The target is a thioesterase from Gammaproteobacteria.

Target sequence: MKTTRHHERFPDLEQLRELPVQLDYVIPPEWEDRNGHVNVQFYLALFELGGWKVLEEAGVDEDWFRRHAYSFFDLEHHLHYLAEIRVGERVTTYNRVVGRSAKRFHGMYYIVNKTRGRLAGTLEYISNGVDMNLRRTAPMPDELSRALDRLHAAHQRLSWAPQLCGLMAS

Starting nanobody, numbered sequentially along the chain: EVQLQESGGGLVQAGGSLRLSCAASGSLGFRHLLGWYRQAPGKQREVVAVITYGGVTAYVDSVKGRFTISRDNAKNTVYLQMNSLKPEDTAVYYCNVENTGEGGKDEWGKGTLVTVSS

The predicted pose of the binder on its target:
Amino acid sequence: MKTTRHHERFPDLEQLRELPVQLDYVIPPEWEDRNGHVNVQFYLALFELGGWKVLEEAGVDEDWFRRHAYSFFDLEHHLHYLAEIRVGERVTTYNRVVGRSAKRFHGMYYIVNKTRGRLAGTLEYISNGVDMNLRRTAPMPDELSRALDRLHAAHQRLSWAPQLCGLMAS
Amino acid sequence: EVQLQESGGGLVQAGGSLRLSCAASGSLGFRHLLGWYRQAPGKQREVVAVITYGGVTAYVDSVKGRFTISRDNAKNTVYLQMNSLKPEDTAVYYCNVENTGEGGKDEWGKGTLVTVSS
């Protein structure tokens, strides 16, 4: 089976809009490299700023994580840089639940350059659940696992498939 | 709602250093971009440095290599280490939280004065 299915499998912008927007953000001047482009490290910033929104829609917000002393720590990222983003341009982002295990959450994050109408990047991720009191990996509380299962089921009904690297497993 | 309190400003000679602290009350998370801004007399407030929950930083060009922003998420505190200070760094420094979530709003501290003498 081929593992290089990148550009044939990337969703178009109409397909991405089937997911709720995670972040809608105008790129600030301090994110500029010397050529006016957004440095690759700021793709991670865009992921961080919008990543939790997917769980809020399922009833699991920042307060929930604090109350349960539980969090996610990322283990793996696989980033595609598909098109540039410049200072002053508007981006929107989208998050698709790919799967989960008892301790891990697997997803795909999409970064769209809204100003230019292009998919600018993808970030496939594995996040590990952590008990913040014990500071070690721990199974998800039932409420969180049920929320992720609902999201996963909803995302499985989308008409398009995520572009997985084939090297990550929850 | 997040409330912010700055400290650590003062008078320092050119070439010196200061460390600013900003304690945040309330709930902070991944949607919160923390930062330091400054306003010199007669000028508009400008960004100095920002930091994400995960530690991604950005700086205005005029302070790169001299200032370092950091945060301690357990203490809900953000810091600005200012080295090699110049008279043009004289300003009131403000802590800021930008909430990138829907319906979110920025919160600002009251500011702390930094004066750099020649």
């Amino acid at each position: 089976m081929k593992t290089t299915r990148h550009h044939e499998r990337f969703p178009d912008l109409e397909q991405l809009r089937e997911l709720p927007v995670q972040l809608d953000y105008v790129i600030p001047p301090e994110w500029e490299d010397r050529n006016g482009h957004v440095n690759v490290q700021f793709y991670l910033a865009l992921f961080e700023l919008g990543g939790w929104k997917v769980l809020e829609e399922a009833g699991v917000d920042e307060d929930w994580f604090r109350r349960h002393a539980y969090s996610f720590f990322d283990l793996e990222h696989h980033l595609h840089y598909l098109a540039e983003i410049r200072v002053g341009e508007r981006v929107t982002t989208y998050n698709r639940v790919v799967g989960r295990s008892a301790k891990r959450f697997h997803g795909m994050y999409y970064i769209v350059n809204k100003t230019r109408g292009r998919l600018a990047g993808t970030l496939e991720y594995i996040s590990n659940g952590v008990d913040m009191n014990l500071r070690r990996t721990a199974p998800m509380p039932d409420e969180l696992s049920r929320a992720l299962d609902r999201l996963h089921a909803a995302h499985q009904r989308l008409s398009w498939a995520p572009q997985l690297c084939g090297l990550m497993a929850s | 709602e997040v409330q912010l309190q700055e400290s650590g400003g003062g008078l320092v000679q050119a070439g010196g250093s200061l460390r600013l602290s900003c304690a945040a009350s309330g709930s902070l998370g991944f949607r919160h971009l923390l930062g330091w801004y400054r306003q010199a007399p007669g000028k508009q407030r400008e960004v100095v440095a920002v930091i994400t929950y995960g530690g991604v930083t950005a700086y205005v060009d005029s302070v790169k290599g001299r200032f370092t922003i950091s945060r301690d998420n357990a203490k809900n505190t953000v810091y600005l280490q200012m080295n090699s200070l110049k008279p043009e760094d004289t300003a009131v420094y403000y802590c800021n939280v930008e909430n990138t979530g829907e319906g979110g709003k920025d919160e600002w501290g009251k500011g702390t004065l930094v004066t750099v003498s020649s």

Every structure and binding outcome here comes from computational prediction, and none has been measured.

## Round 1: D106->R

The first edit is D106->R in the nanobody's CDR3, and predicted affinity increases. Neither the aspartate nor the arginine holds a steady contact with the target at this stage, so direct contacts don't explain the gain. The charge reversal may suit a target site rich in acidic residues. With R106, this design becomes the current lead.

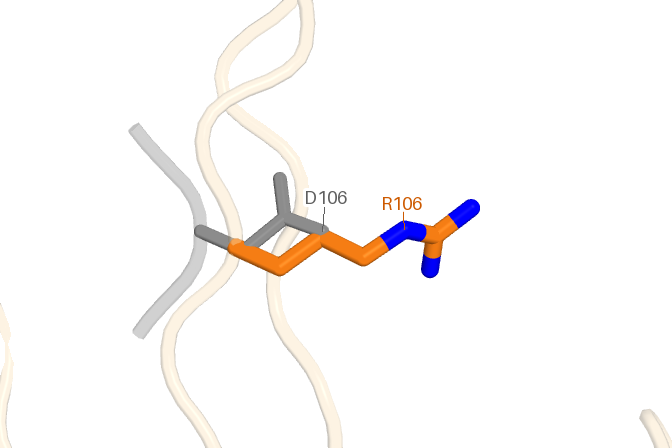
D106->R, with the old side chain in gray and the new one in orange; target residues would be blue, but none is close enough to draw. Each close-up shows one of several predicted models, with close polar atoms joined by dashes; some don't hold up in repeat predictions, and the text doesn't count them.

## Round 2: T100->V

T100->V, also in CDR3, leaves predicted affinity about the same. Threonine rests against target Y25 and L49 and hydrogen bonds to the L49 backbone. Valine has a similar shape but no hydroxyl, so it gives up the bond while touching L23, Y25 and L49. Fitting this hydrophobic patch seems to matter more than the hydrogen bond. The current lead keeps T100.

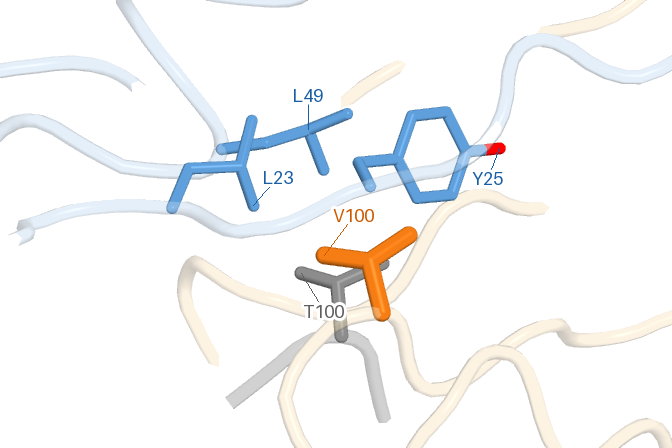
T100->V beside target L23, Y25 and L49.

## Round 3: F30->M

With F30->M in CDR1, the design is about as likely to bind, by the model. Phenylalanine lies against target W52, and its backbone hydrogen bonds to E62. Methionine loses that bond but stays on W52 and also reaches E48 and G51. A flexible hydrophobic chain can apparently stand in for the ring. F30 stays.

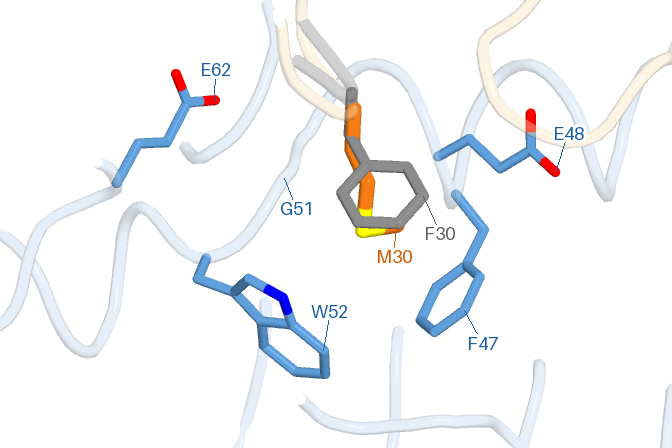
F30->M with target F47, E48, G51, W52 and E62.

## Round 4: F30->I

The edit F30->I sharply decreases predicted affinity. The contacts don't account for it: isoleucine keeps both the contact with target W52 and the backbone bond to E62, and adds packing against E62. One possibility is shape, since isoleucine branches at the beta carbon and may crowd the loop in a way that phenylalanine and methionine do not. The edit is dropped.

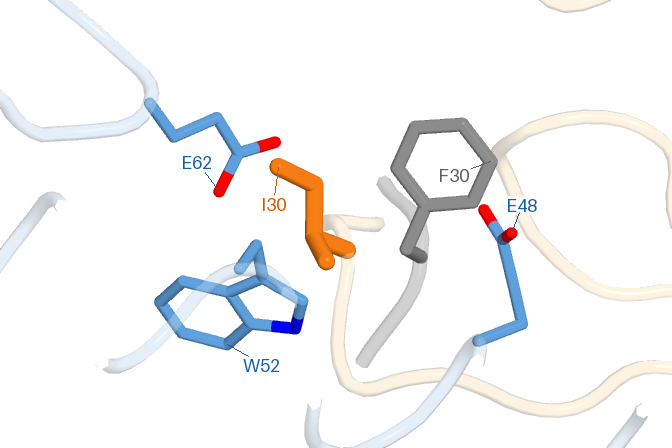
F30->I with target E48, W52 and E62.

## Round 5: T52->V

In CDR2, T52->V makes no real difference to predicted affinity. Threonine touches target A45 and hydrogen bonds to E48, whereas valine makes only packing contacts, with A45, E48 and L49. The pose shifts: binder F30 gains contact with target E62 and F65, while binder G54 loses its backbone bond to E48 and binder V56 leaves F42 and A45. These changes may roughly cancel. T52 is retained.

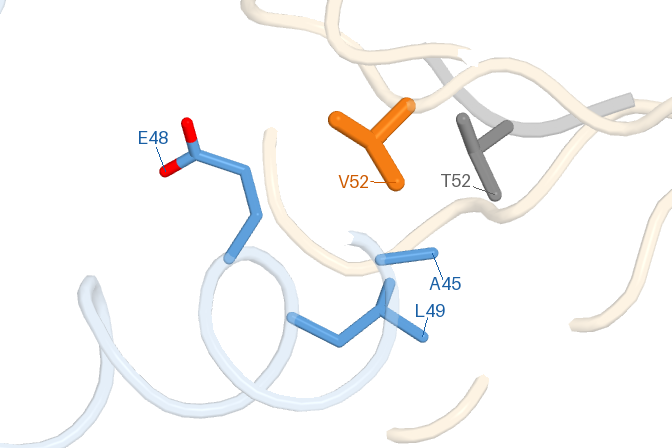
T52->V next to target A45, E48 and L49.

## Round 6: Y59->F

Y59->F in CDR2 leaves the modelled chance of binding essentially unchanged. Both rings only graze target E30, so the hydroxyl that distinguishes tyrosine probably contributes little to the interface. The current lead keeps Y59.

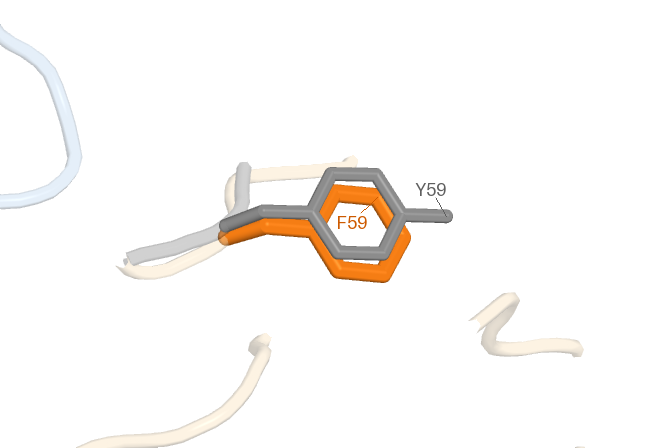
Y59->F, with no target residue near enough to be drawn.

## Round 7: G104->Q

After G104->Q in CDR3, the nanobody is more likely to bind, by the model. Glycine has no steady contact with the target. Glutamine lies along target Y25 and V26 and hydrogen bonds to the V26 backbone. Its amide is a natural partner for the exposed backbone of a strand, which plausibly gives CDR3 another anchor.

The pose also shifts, so some of the gain may be indirect. Binder F30, L33 and Y37 pick up target E62, L49 and E30 respectively, while binder V56 and A58 lose F42 and E30. Q104 joins R106 in the current lead.

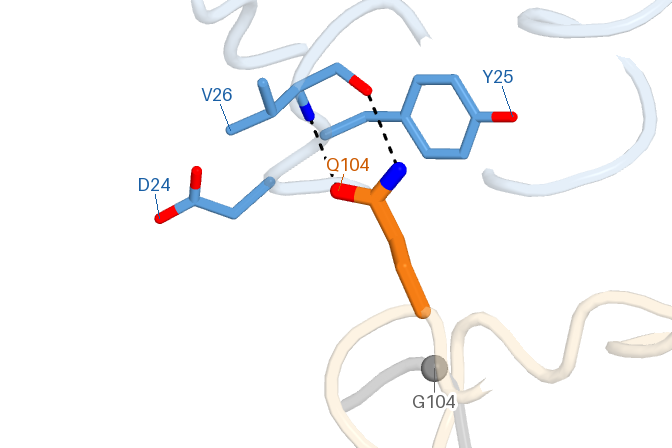
G104->Q alongside target D24, Y25 and V26.

## Round 8: G54->R

G54->R in CDR2 brings a large increase in predicted affinity. In the current lead, glycine only brushes target E48. Arginine lays its long chain against E48 and W52, forms a salt bridge with E48 and hydrogen bonds to the backbone of F72. It appears to fill space that glycine leaves empty, reaching from a target helix across to a strand.

Elsewhere, binder R45 gains a salt bridge with target E30, and binder R31 no longer sits close to the like charge of target K53. Either could add to the effect. The current lead now carries R54, Q104 and R106.

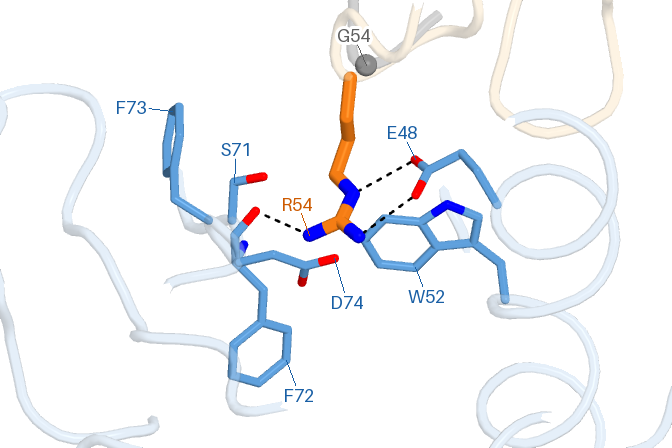
G54->R among target E48, W52, S71, F72, F73 and D74.

## Round 9: R31->Y

Predicted affinity holds steady with R31->Y in CDR1. Arginine forms a salt bridge with target E56. Tyrosine replaces it with a hydrogen bond to the same glutamate and sets its ring against W52 and E56. This suggests that a positive charge is not required here if a neutral donor brings some packing with it. R31 remains.

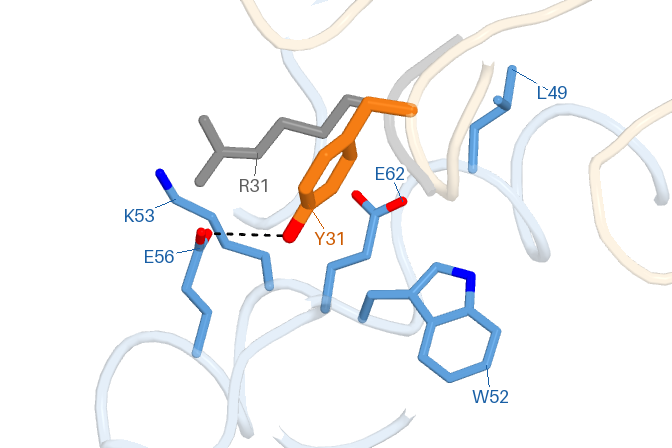
R31->Y with target L49, W52, K53, E56 and E62.

## Round 10: Y53->H

The CDR2 edit Y53->H leaves the design about as likely to bind, by the model. Tyrosine has only a glancing contact with target R66, and histidine an equally faint one with E62. With neither ring much engaged, there is probably little to gain or lose. The current lead is unchanged.

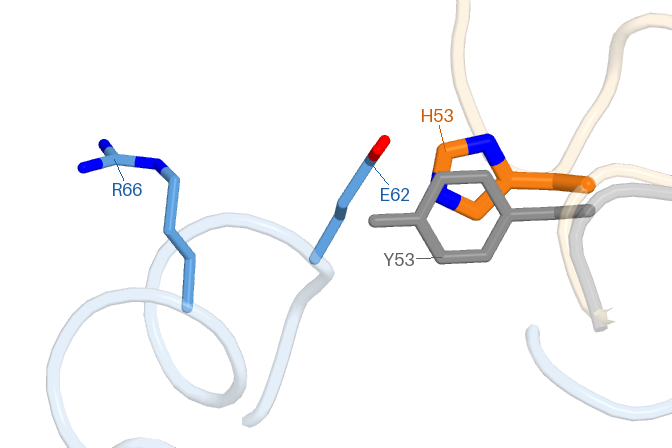
Y53->H near target E62 and R66.

## Round 11: L28->I

L28->I in CDR1 has no clear effect on predicted affinity. Leucine hydrogen bonds to target R66 through its backbone, while isoleucine loses that bond and just skims E62. Binder Y53 takes up a hydrogen bond to R66 instead, which may compensate. Binder T52 also gains target L49, and binder W108 loses target E30. L28 is kept.

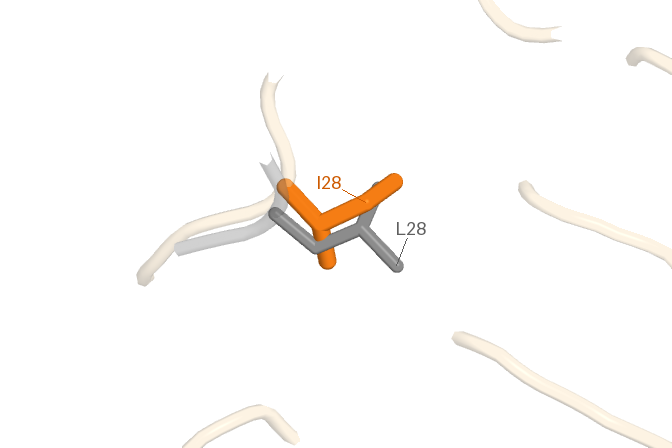
L28->I, with no target residue within drawing range.

## Round 12: L28->S

With L28->S, predicted affinity again stays level. Serine also loses the backbone bond to target R66 and only grazes E62. Nearby, binder F30 moves off target W52 and onto E56 and D61. Since a small polar residue does as well as either hydrophobic one, neither this side chain nor the bond to R66 looks essential. The edit is not carried forward.

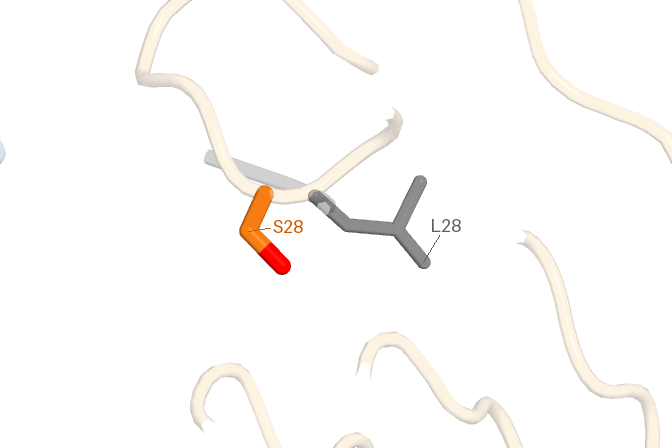
L28->S, with no target residue close enough to show.

## Round 13: Y53->W

By the model, Y53->W makes binding neither more nor less likely. The larger ring trades tyrosine's faint contact with target R66 for packing against E62, and binder F30 adds contacts with target E56 and D61. The extra contact brings no evident benefit, perhaps because it lies at the polar rim of the site. Y53 stays.

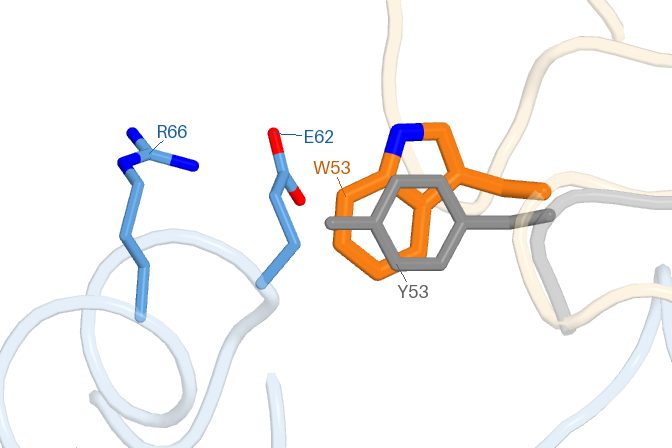
Y53->W beside target E62 and R66.

## Round 14: L33->V

Predicted affinity decreases with L33->V in CDR1. Leucine touches both target W31 and L49, but the shorter valine reaches only L49. The framework contacts change too: binder Y37 switches its hydrogen bond from target W31 to E30, and binder R45 loses its packing and salt bridge with E30.

Binder V50 gains contact with target E30 and W31, apparently without making up the loss. Leucine's length probably helps hold this part of the interface together, and the current lead keeps it.

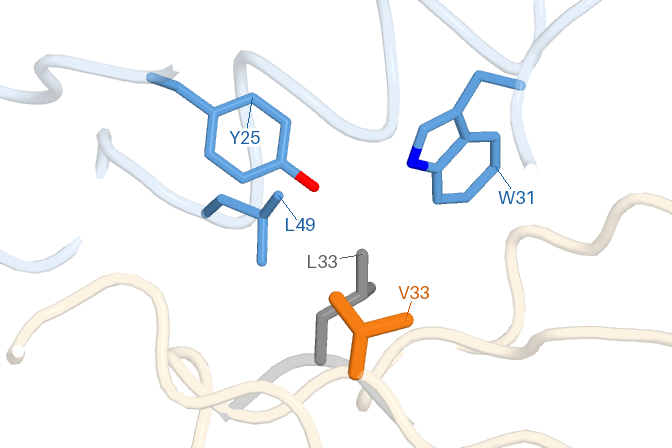
L33->V with target Y25, W31 and L49.

## Round 15: Y59->N

Y59->N in CDR2 produces no appreciable change in predicted affinity. In the current lead, tyrosine hydrogen bonds to target Q41 through its backbone, whereas asparagine makes only light contact with Q41 and F42. Together with the earlier phenylalanine result, this suggests that the position contributes little through its side chain. Y59 is retained.

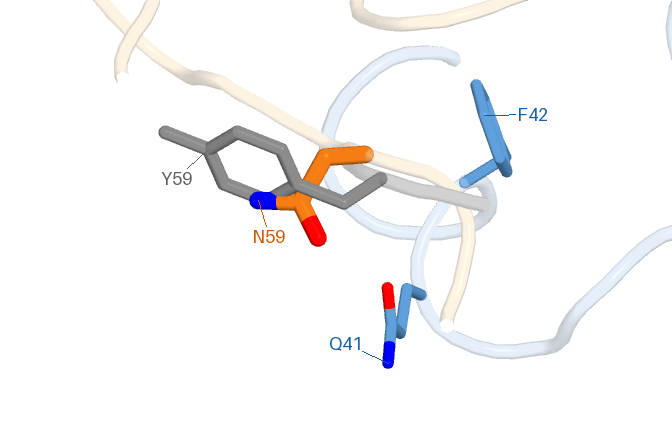
Y59->N near target Q41 and F42.

## Round 16: R54->W

Following R54->W in CDR2, the design is about as likely to bind as the current lead, by the model. Tryptophan gives up arginine's salt bridge with target E48, its contact with W52 and its bond to the F72 backbone. In exchange it sits against E48, F65 and S71 and bonds to E48 through its own backbone. Binder T52 also regains a hydrogen bond to E48.

The salt bridge is therefore replaceable in the model. The advantage over glycine more likely comes from a large side chain that fills this space and engages E48. R54 stays.

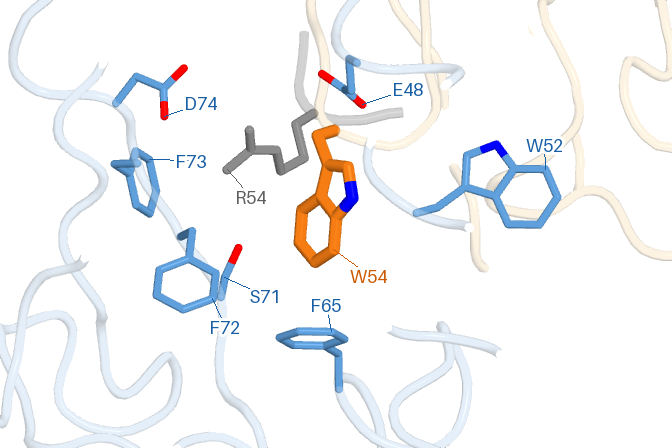
R54->W among target E48, W52, F65, S71, F72, F73 and D74.

## Round 17: S27->G

S27->G in CDR1 leaves predicted affinity roughly where it was. Serine hydrogen bonds to target R66 in the starting design but is only just in contact with it in the current lead. Glycine has no steady target contact, so there seems to be little to lose. S27 is kept.

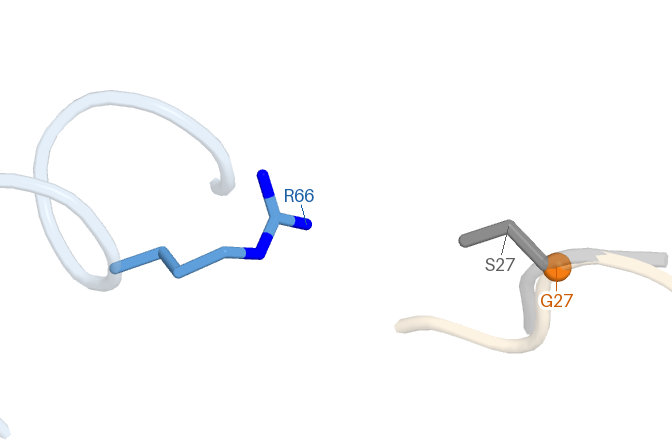
S27->G near target R66.

## What the predictions favor

The best design is the one from round 8, combining D106->R, G104->Q and G54->R. It is far more likely to bind than the starting nanobody, by the model, and its interface is predicted with confidence.

Final sequence: EVQLQESGGGLVQAGGSLRLSCAASGSLGFRHLLGWYRQAPGKQREVVAVITYRGVTAYVDSVKGRFTISRDNAKNTVYLQMNSLKPEDTAVYYCNVENTGEGQKREWGKGTLVTVSS

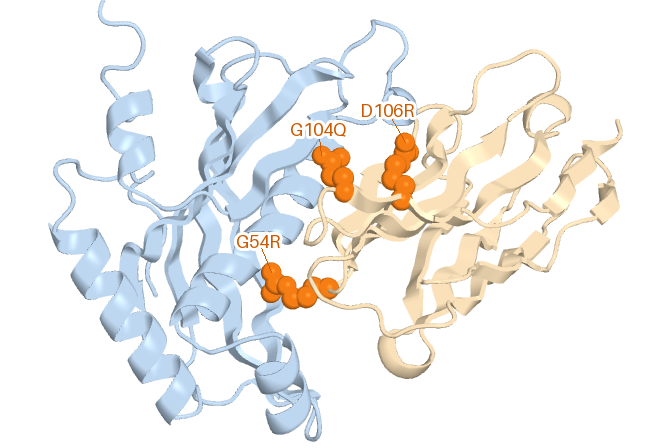
The final complex, with the target in pale blue, the nanobody in pale orange and the side chains that differ from the start as orange spheres.

The predictions favor a large side chain at binder position 54, against target E48, where arginine and tryptophan do about equally well. At 104 they favor glutamine, which reaches the target strand at Y25 and V26. At 106 they favor arginine over aspartate. In the final model, binder R106 and R45 both form salt bridges with target E30, although R106 shows no such contact when first introduced.

Hydrophobic fit appears to carry much of the rest. Binder position 30 suits phenylalanine or methionine near target W52, and position 33 suits leucine, spanning target W31 and L49. Threonine or valine serves at binder 52 and 100, and binder 31 can meet target E56 with arginine or tyrosine. Binder Y37, V47, V56 and E98 also line the interface but are untested, while 27, 28, 53 and 59 tolerate the edits tried without any predicted gain.

The edits to avoid are isoleucine at binder 30 and valine at binder 33. Both keep the position hydrophobic yet lower predicted affinity, which suggests that this target is selective about side-chain shape and reach.